Interviewer: The target is Legumin type B-like from Pentapetalae, possibly a single domain of it: METDLSPKLAKKVYGGDGGAYYAWCPEELPMLRQGNIGAAKLALEKNGFALPRYSDSAKVAYVLQGSGVAGVVLPEKEEKVVAIKKGDAIALPFGVVTWWYNKEDTELVVLFLGDTKTGHKAGSFTDFYLTGSNGIWRCARY

The starting binder is a nanobody: DVQLVESGGGLVQPGGSLRLSCAASESSFSKYTMAWYRQGPGEQRELVAVILSDGNAGYADSVKGRFTISRDNAKNMVYLLMSNLRPEDTAVYYCNRIQASPWGQGTQVTVSS

A model of the two together, with the target as the first chain:
């Protein structure tokens, strides 16, 4: 079988002063395409704010490291703002909008795993930014 | 269930300043991240600034260093102090929580020589 099975690091997709968003790509990990598995990781430094987004795939978000705050907006529902910490999982169904904020010194690392069977590209999440742009901002005292 | 009323817009020359205000009608205001958005002619609404419940603020690169978001939780007010305004800042400005409805009417800012 010609498929490359070597483990790979996630590649940076976008970032800013407050952190970065990474994804494992089906071009480098062909079994993601074959299994319809999306995998991505958000890493936020202190005061990092990941802008609101939603996805073409349902995901589980799992907190690998640190703690922080997540905003979760279900379709036609009020925003829920929840504290999150290492070991927590959040289910993110289709159409949910999320934003993420790390107010602590320890880097917040969140893993996203999901089924891409109904998404735009097998093995990859397609994310949409309702505010017109992606980004991870570094917040500071006003 | 929260009503938002934006005010303070107007016509200003490049390099000028304006202070926008946002009044919120409900007491739960202080626990939410609040934001200013803007929508220029023929453009999609974009996020300009956020202020977290802890008072930390973040800004889009296009306005960083020129705009300052602030909040007064006792008065349920959010403000946007805009300085050194440019024609590109022309837009209707809205305040809201992150990705919530409904939206207010907004306040028009026009920067023109």
């Amino acid at each position: 079988m010609e498929t490359d099975l070597s483990p790979k690091l996630a590649k940076k997709v976008y970032g800013g002063d407050g952190g970065a968003y990474y994804a494992w790509c089906p071009e480098e990990l062909p079994m993601l395409r074959q299994g319809n598995i999306g995998a991505a990781k958000l890493a936020l430094e202190k005061n990092g704010f990941a802008l609101p987004r939603y996805s073409d795939s349902a995901k589980v978000a799992y907190v690998l490291q640190g703690s922080g705050v997540a905003g979760v907006v279900l379709p036609e529902k009020e925003e829920k703002v929840v504290a999150i910490k290492k070991g927590d999982a959040i289910a993110l169904p289709f159409g949910v909008v999320t934003w993420w904020y790390n107010k602590e010194d320890t880097e917040l690392v969140v893993l996203f795993l999901g089924d891409t069977k109904t998404g735009h590209k097998a093995g990859s999440f397609t994310d949409f930014y309702l505010t017109g742009s992606n980004g991870i901002w570094r917040c500071a005292r006003y | 269930d929260v009503q938002l009323v934006e005010s303070g817009g107007g016509l200003v020359q490049p390099g000028g300043s304006l202070r926008l205000s946002c009044a919120a009608s409900e007491s739960s205001f202080s626990k939410y991240t609040m934001a200013w958005y803007r929508q220029g002619p023929g453009e999609q609404r974009e996020l300009v600034a956020v202020i977290l419940s802890d008072g930390n603020a973040g800004y889009a690169d296009s306005v960083k260093g020129r705009f300052t978001i602030s909040r007064d939780n006792a008065k349920n007010m959010v403000y946007l102090l805009m300085s050194n305004l440019r024609p590109e800042d022309t837009a209707v400005y809205y305040c809201n929580r992150i990705q919530a409805s409904p939206w207010g009417q907004g306040t028009q800012v026009t920067v023109s020589s």

Where does it sit?

Designer: Against target strands bearing Phe49, Trp99, Tyr101 and Trp137, and loops including Pro75 to Glu79 and Cys139 to Tyr142. Its CDR2 and CDR3 loops make contact, as does its framework. Numbering is sequential along each chain, not an antibody scheme. Every structure and effect on binding here is a computational prediction from a model of the interface, not a measurement.

Interviewer: What does the first step do, with p.Leu52Ala, p.Gly58Asp and p.Tyr59Pro in CDR2?

Designer: It is expected to reduce affinity greatly. Binder Leu52 rests on target Phe49, Tyr101 and Cys139, while binder Gly58 and Tyr59 graze target Trp137. The variant cannot be placed reliably. Lost nonpolar surface, a crowded charge or proline's rigid backbone could each be responsible. The starting design remains the current lead.

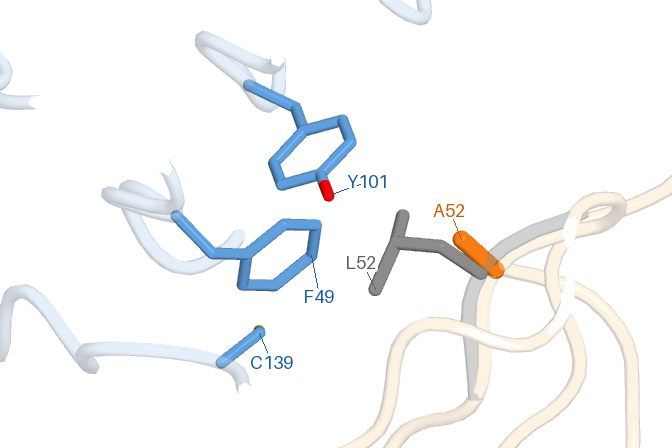
The p.Leu52Ala swap overlaid on the earlier pose, with the old side chain gray, the new one orange and target Phe49, Tyr101 and Cys139 blue. These views use one predicted model apiece and draw its polar contacts as dashes; only those that persist from model to model count as bonds in the text.

Interviewer: And p.Leu52Trp alone?

Designer: A predicted gain, making this the current lead. Tryptophan keeps leucine's partners and also reaches target Trp99, so its broad ring probably fills this aromatic patch better. Nearby contacts shift: binder Leu47 meets target Phe49, while binder Asp54 loses its hydrogen bond to target Tyr101 and bonds through its backbone to target Arg141.

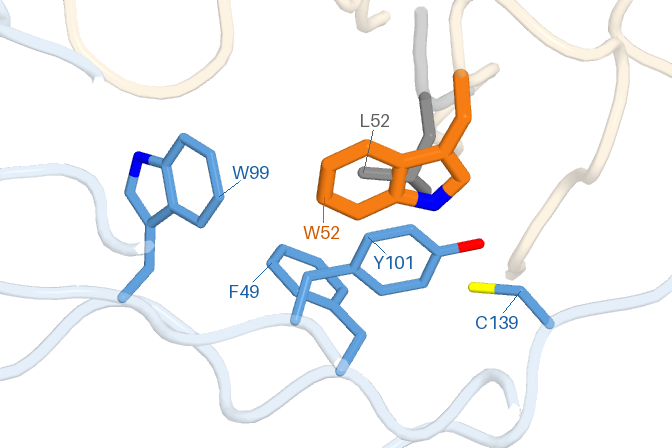
The p.Leu52Trp swap with target Phe49, Trp99, Tyr101 and Cys139.

Interviewer: What about p.Ser101Trp in CDR3?

Designer: Predicted affinity is about the same. Neither side chain makes lasting contact with the target in this design, and the swap is not kept.

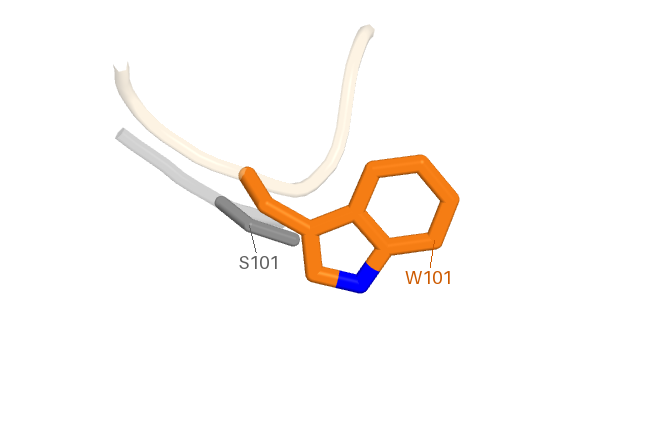
The p.Ser101Trp swap, with no target residue near enough to draw.

Interviewer: How does p.Gly58Met fare in CDR2?

Designer: It is expected to hurt badly. Binder Gly58 lightly brushes target Trp137 and Cys139, and with methionine the model finds no dependable arrangement. Glycine has no side chain, so its sparse contacts may conceal a space too tight for anything larger.

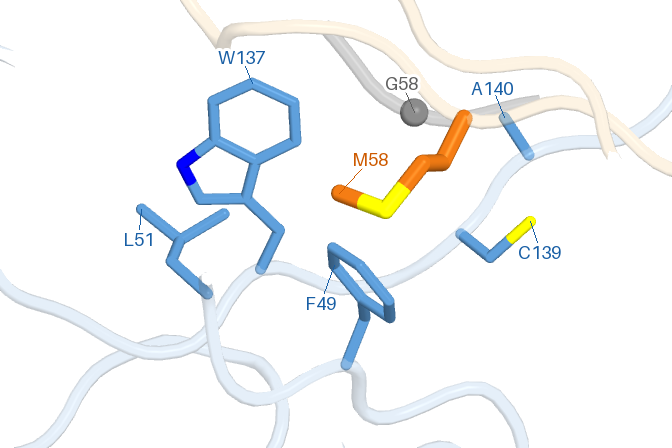
The p.Gly58Met swap with target Phe49, Leu51, Trp137, Cys139 and Ala140.

Interviewer: And p.Ser101Ala in CDR3?

Designer: No real change is predicted. Alanine, like serine, finds no steady partner, suggesting that the hydroxyl contributes little. The current lead stands.

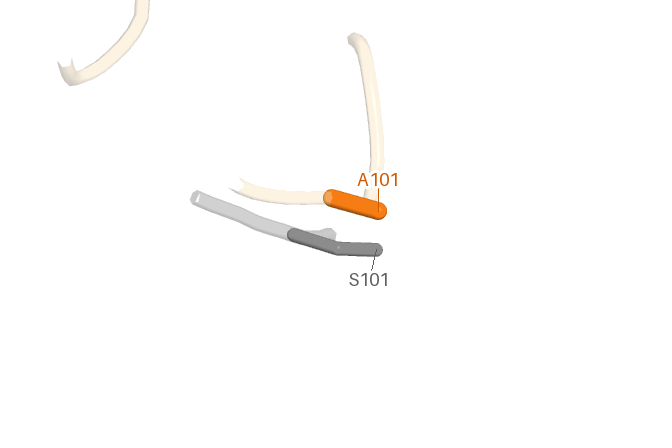
The p.Ser101Ala swap, with no target residue within drawing range.

Interviewer: What happens with p.Asn56Lys in CDR2?

Designer: The model calls it about even. Asparagine hydrogen-bonds to target Asn47 and Tyr101 and touches Ala140. Lysine gives up the Tyr101 bond but adds packing against target Asn47 and Arg141, which may compensate. Asparagine stays.

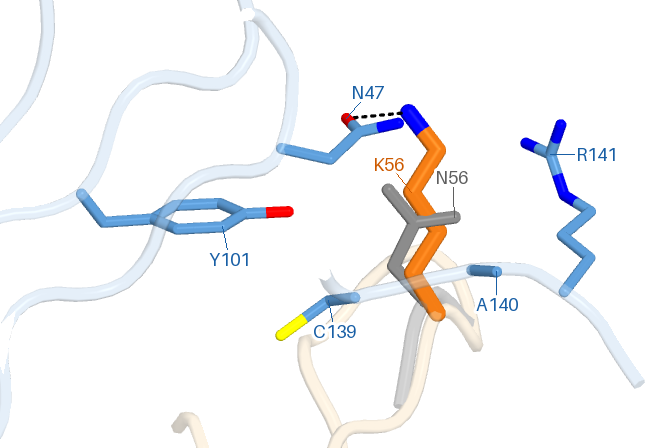
The p.Asn56Lys swap with target Asn47, Tyr101, Ala140 and Arg141.

Interviewer: And p.Val50Glu, also in CDR2?

Designer: That variant is far less likely to bind, by the model. Valine lies against target Phe49 and Trp137, whereas glutamate yields no trustworthy complex. Burying a charge against those rings probably costs it water without supplying a polar partner.

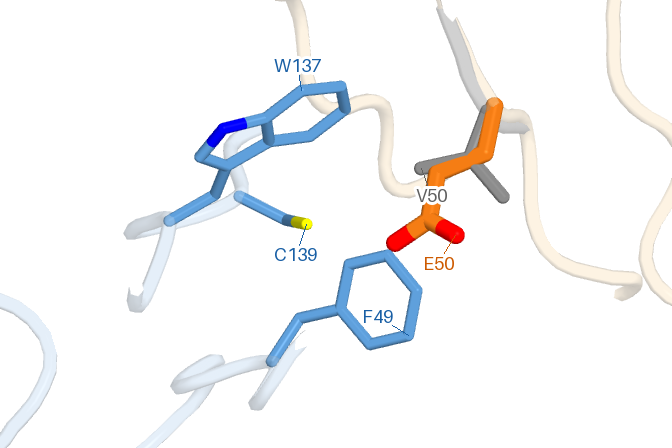
The p.Val50Glu swap overlaid on the earlier pose, with target Phe49, Trp137 and Cys139.

Interviewer: What of the step combining p.Ala57Met in CDR2 with p.Gln99Phe and p.Ser101Trp in CDR3?

Designer: It is expected to enhance affinity, and all three enter the current lead. Binder Met57 keeps the backbone bond to target Ala140 and extends its packing from Tyr142 to Arg141 as well. Binder Phe99 retains glutamine's contacts with target Pro52, Val97 and Leu130, nonpolar neighbours that should suit a ring. Binder Trp101 now lies on target Val73, Pro75 and Glu76. Since that swap is neutral alone, it may depend on its companions, but none can be credited separately.

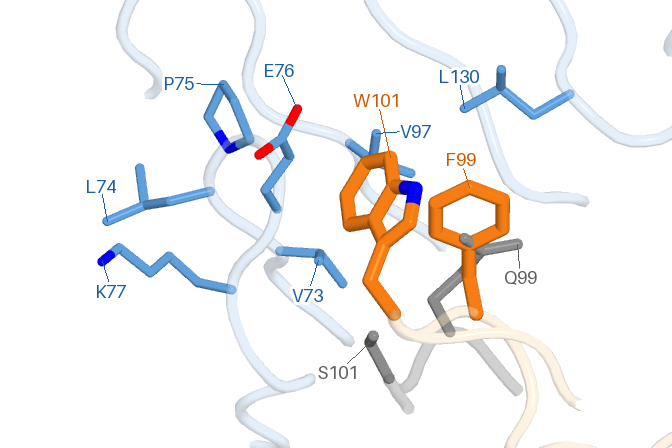
The p.Gln99Phe and p.Ser101Trp swaps with target Val73, Pro75, Glu76, Val97 and Leu130.

Interviewer: How about p.Trp52Ile and p.Gly55Gln in CDR2, with p.Phe99Met in CDR3?

Designer: A large predicted loss. Binder Ile52 no longer reaches target Trp99, and the framework loses backbone bonds to target Thr131 and Gly132. Yet binder Gln55 packs against target Arg141, and binder Met99, though leaving target Leu130, spreads onto target Gly71 to Val73. New contacts evidently need not mean a better fit. Removing the aromatic rings may be the cost, but this step cannot separate the swaps.

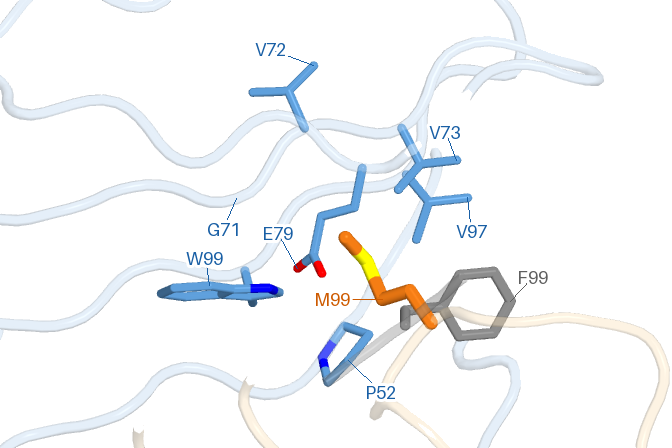
The p.Phe99Met swap with target Pro52, Gly71, Val72, Val73, Val97 and Trp99.

Interviewer: And p.Met57Thr and p.Gly58Ser in CDR2, with p.Trp101Gly in CDR3?

Designer: Together they are expected to hurt severely, and no convincing placement emerges. They remove the methionine lying on target Arg141 and Tyr142 and the tryptophan covering target Pro75, while adding a side chain beside target Trp137. Any of these could matter.

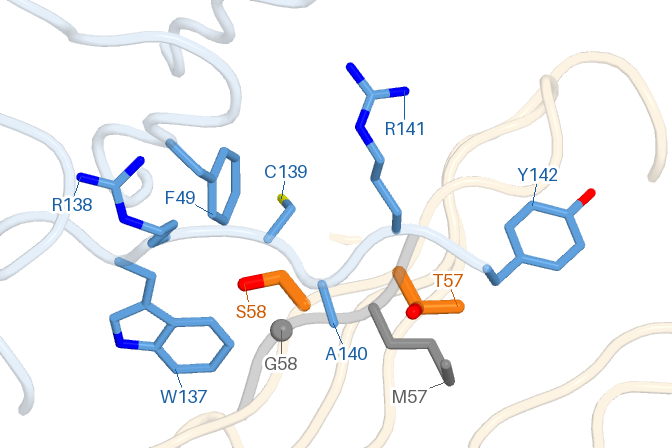
The p.Met57Thr and p.Gly58Ser swaps with target Phe49 and Trp137 through Tyr142.

Interviewer: What does p.Thr33Ser do in CDR1?

Designer: It is expected to help, and joins the current lead. Neither residue steadily touches the target, so direct contacts don't explain why dropping a methyl group matters. Elsewhere, binder Asp54 regains its bond to target Tyr101, and binder Trp101 adds a backbone bond to target Lys77 and contact with Val97, while binder Ile98 leaves target Pro52. The neighbouring loops may settle differently.

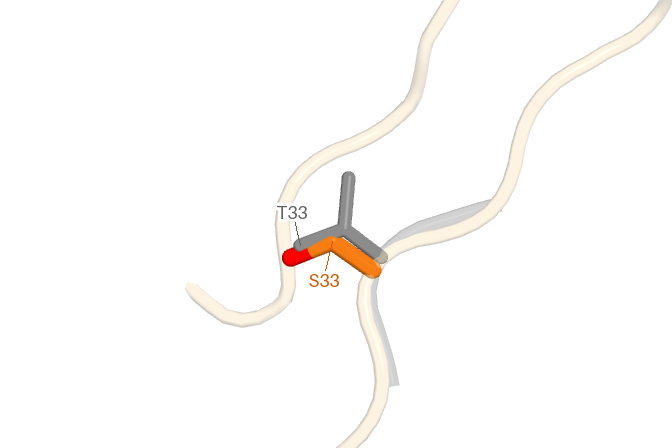
The p.Thr33Ser swap, with no target residue close enough to show.

Interviewer: And p.Arg97Asn in CDR3?

Designer: That is expected to reduce affinity sharply. Arginine lies against target Glu79 and forms a salt bridge with it, while short, neutral asparagine hardly reaches it. The backbone bond from binder Ile98 to that glutamate also goes. Both length and positive charge seem useful here.

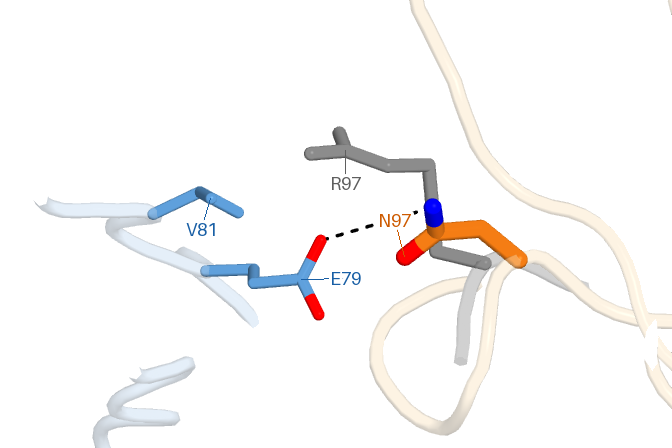
The p.Arg97Asn swap with target Glu79 and Val81.

Interviewer: What about p.Tyr59Phe in CDR2?

Designer: Predicted binding is essentially unchanged. Tyrosine skims target Trp137, and phenylalanine settles against target Tyr142 without evident benefit. The hydroxyl appears dispensable, but the current lead keeps tyrosine.

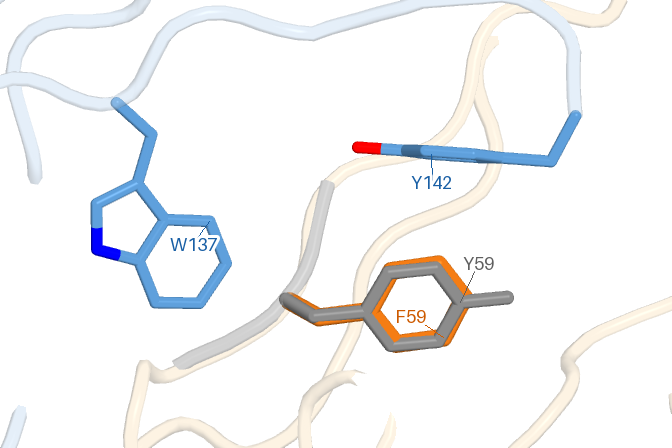
The p.Tyr59Phe swap with target Trp137 and Tyr142.

Interviewer: And p.Gly55Leu in the same loop?

Designer: It is expected to make little difference, and is not kept. Glycine only grazes target Ala140 and Arg141. Leucine packs against that arginine, but binder Asp54 loses its backbone bond to it, perhaps cancelling any benefit.

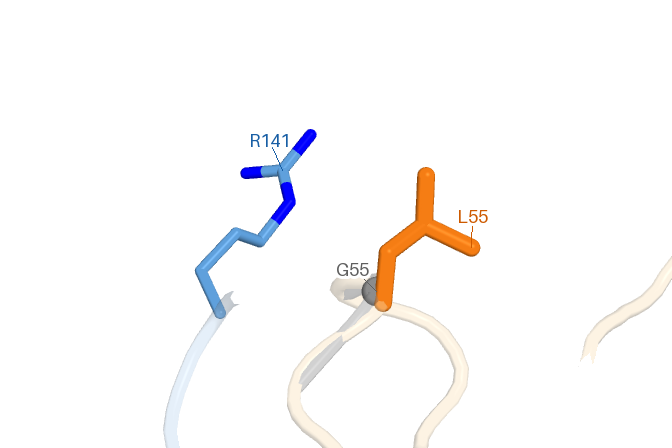
The p.Gly55Leu swap with target Arg141.

Interviewer: How does p.Ile98Leu fare in CDR3?

Designer: It is a predicted loss. Both isomers touch target Phe49 and Trp99, but leucine lacks the backbone bond to target Glu79. Other bonds vanish too, including that between binder Trp101 and target Lys77. Isoleucine branches closer to the backbone, which may hold the loop in a better shape.

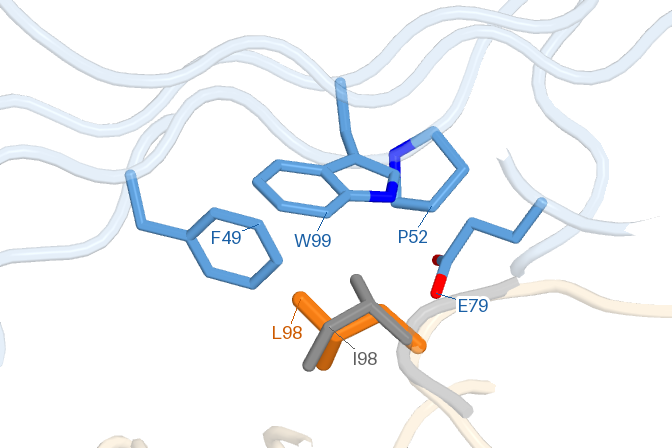
The p.Ile98Leu swap with target Phe49, Pro52, Glu79 and Trp99.

Interviewer: What about p.Gly55Asn, p.Asn56His and p.Gly58Pro together in CDR2?

Designer: By the model, this variant is much less likely to bind. Binder Asn55 only brushes target Tyr142, and binder His56 lacks the original asparagine's bonds to target Asn47 and Tyr101. Binder Pro58 presses on target Trp137 and Cys139, while binder Val50 loses that tryptophan. Proline may wedge the surfaces apart, though its effect is not isolated.

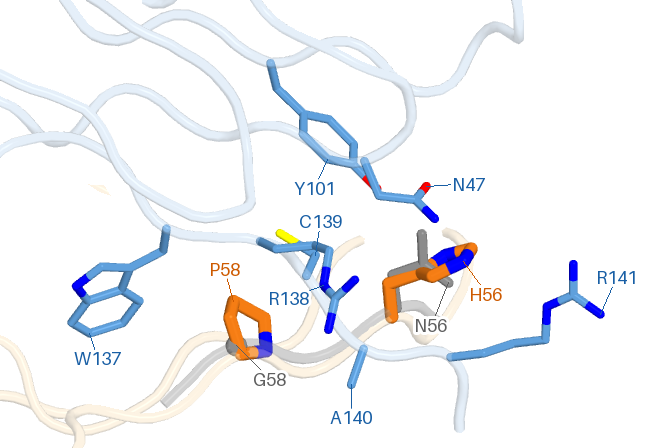
The p.Asn56His and p.Gly58Pro swaps with target Asn47, Tyr101 and Trp137 through Arg141.

Interviewer: And p.Gly55Ser and p.Gly58Tyr in CDR2, with p.Arg97Tyr in CDR3?

Designer: A heavy loss is predicted, with no reliable complex to inspect. Tyrosine cannot reproduce arginine's salt bridge to target Glu79, and a ring at binder position 58 probably crowds target Trp137. Both readings fit the earlier single swaps.

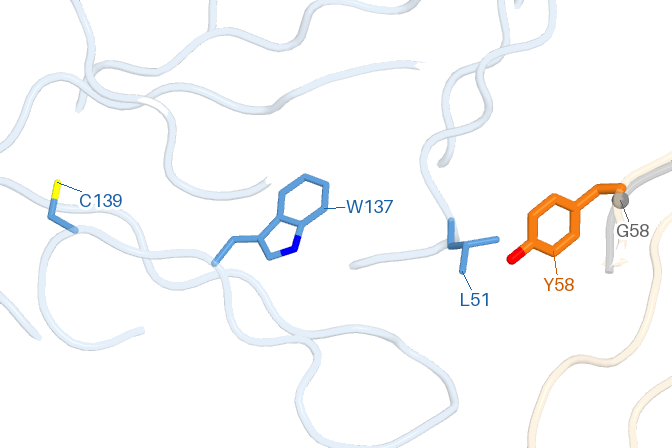
The p.Gly58Tyr swap with target Leu51, Trp137 and Cys139.

Interviewer: What does p.Tyr59Ile do in CDR2?

Designer: Modelled affinity stays about level, and the swap is not adopted. Either residue only skims target Trp137. Binder Val50 loses its contact with that ring, apparently at little cost.

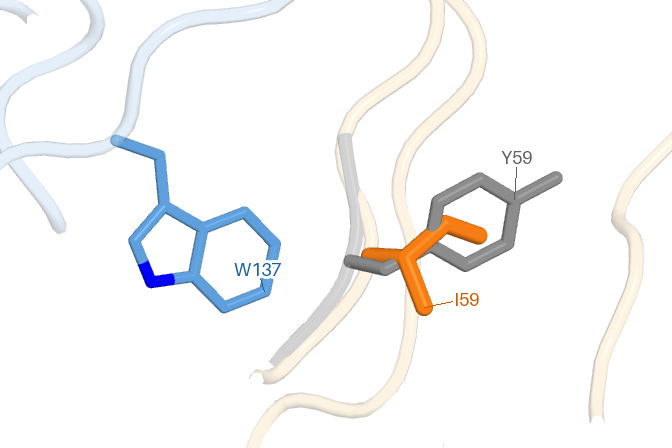
The p.Tyr59Ile swap with target Trp137.

Interviewer: Which design comes out best overall?

Designer: The one carrying p.Thr33Ser, p.Leu52Trp, p.Ala57Met, p.Gln99Phe and p.Ser101Trp. Its interface is confidently modelled, and it is a large predicted gain over the start: DVQLVESGGGLVQPGGSLRLSCAASESSFSKYSMAWYRQGPGEQRELVAVIWSDGNMGYADSVKGRFTISRDNAKNMVYLLMSNLRPEDTAVYYCNRIFAWPWGQGTQVTVSS

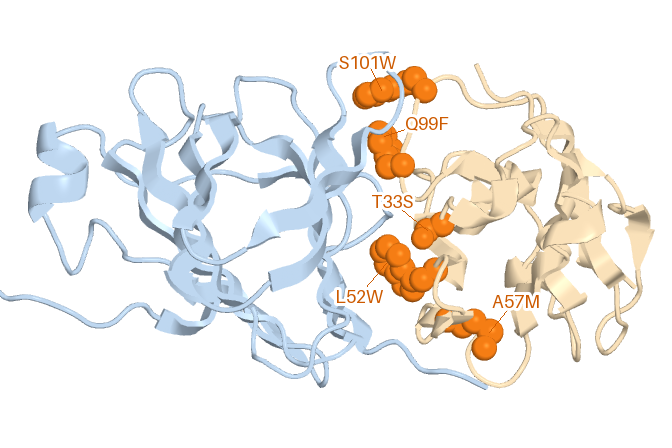
The whole final complex, with the target pale blue, the binder pale orange and side chains that differ from the start as orange spheres.

Interviewer: So what does this target want from a binder?

Designer: The predictions favor nonpolar cover for its aromatic strands: valine at binder position 50, tryptophan at 52 and isoleucine at 98, with framework Leu47 alongside. They favor binder Met57, Phe99 and Trp101 as a group, adding bulk against the flanking loops, and a small serine at 33, probably acting indirectly. Among polar contacts, they favor a long, positive Arg97 facing target Glu79, with the backbone bonds from CDR2, CDR3 and the framework intact.

Binder positions 55, 56 and 59 tolerate the single swaps tried, without predicted gain. The predictions argue against a negative charge at 50, losing arginine at 97, moving the branch at 98 and replacing Gly58, where every variant with a substitution, alone or in combination, fares far worse.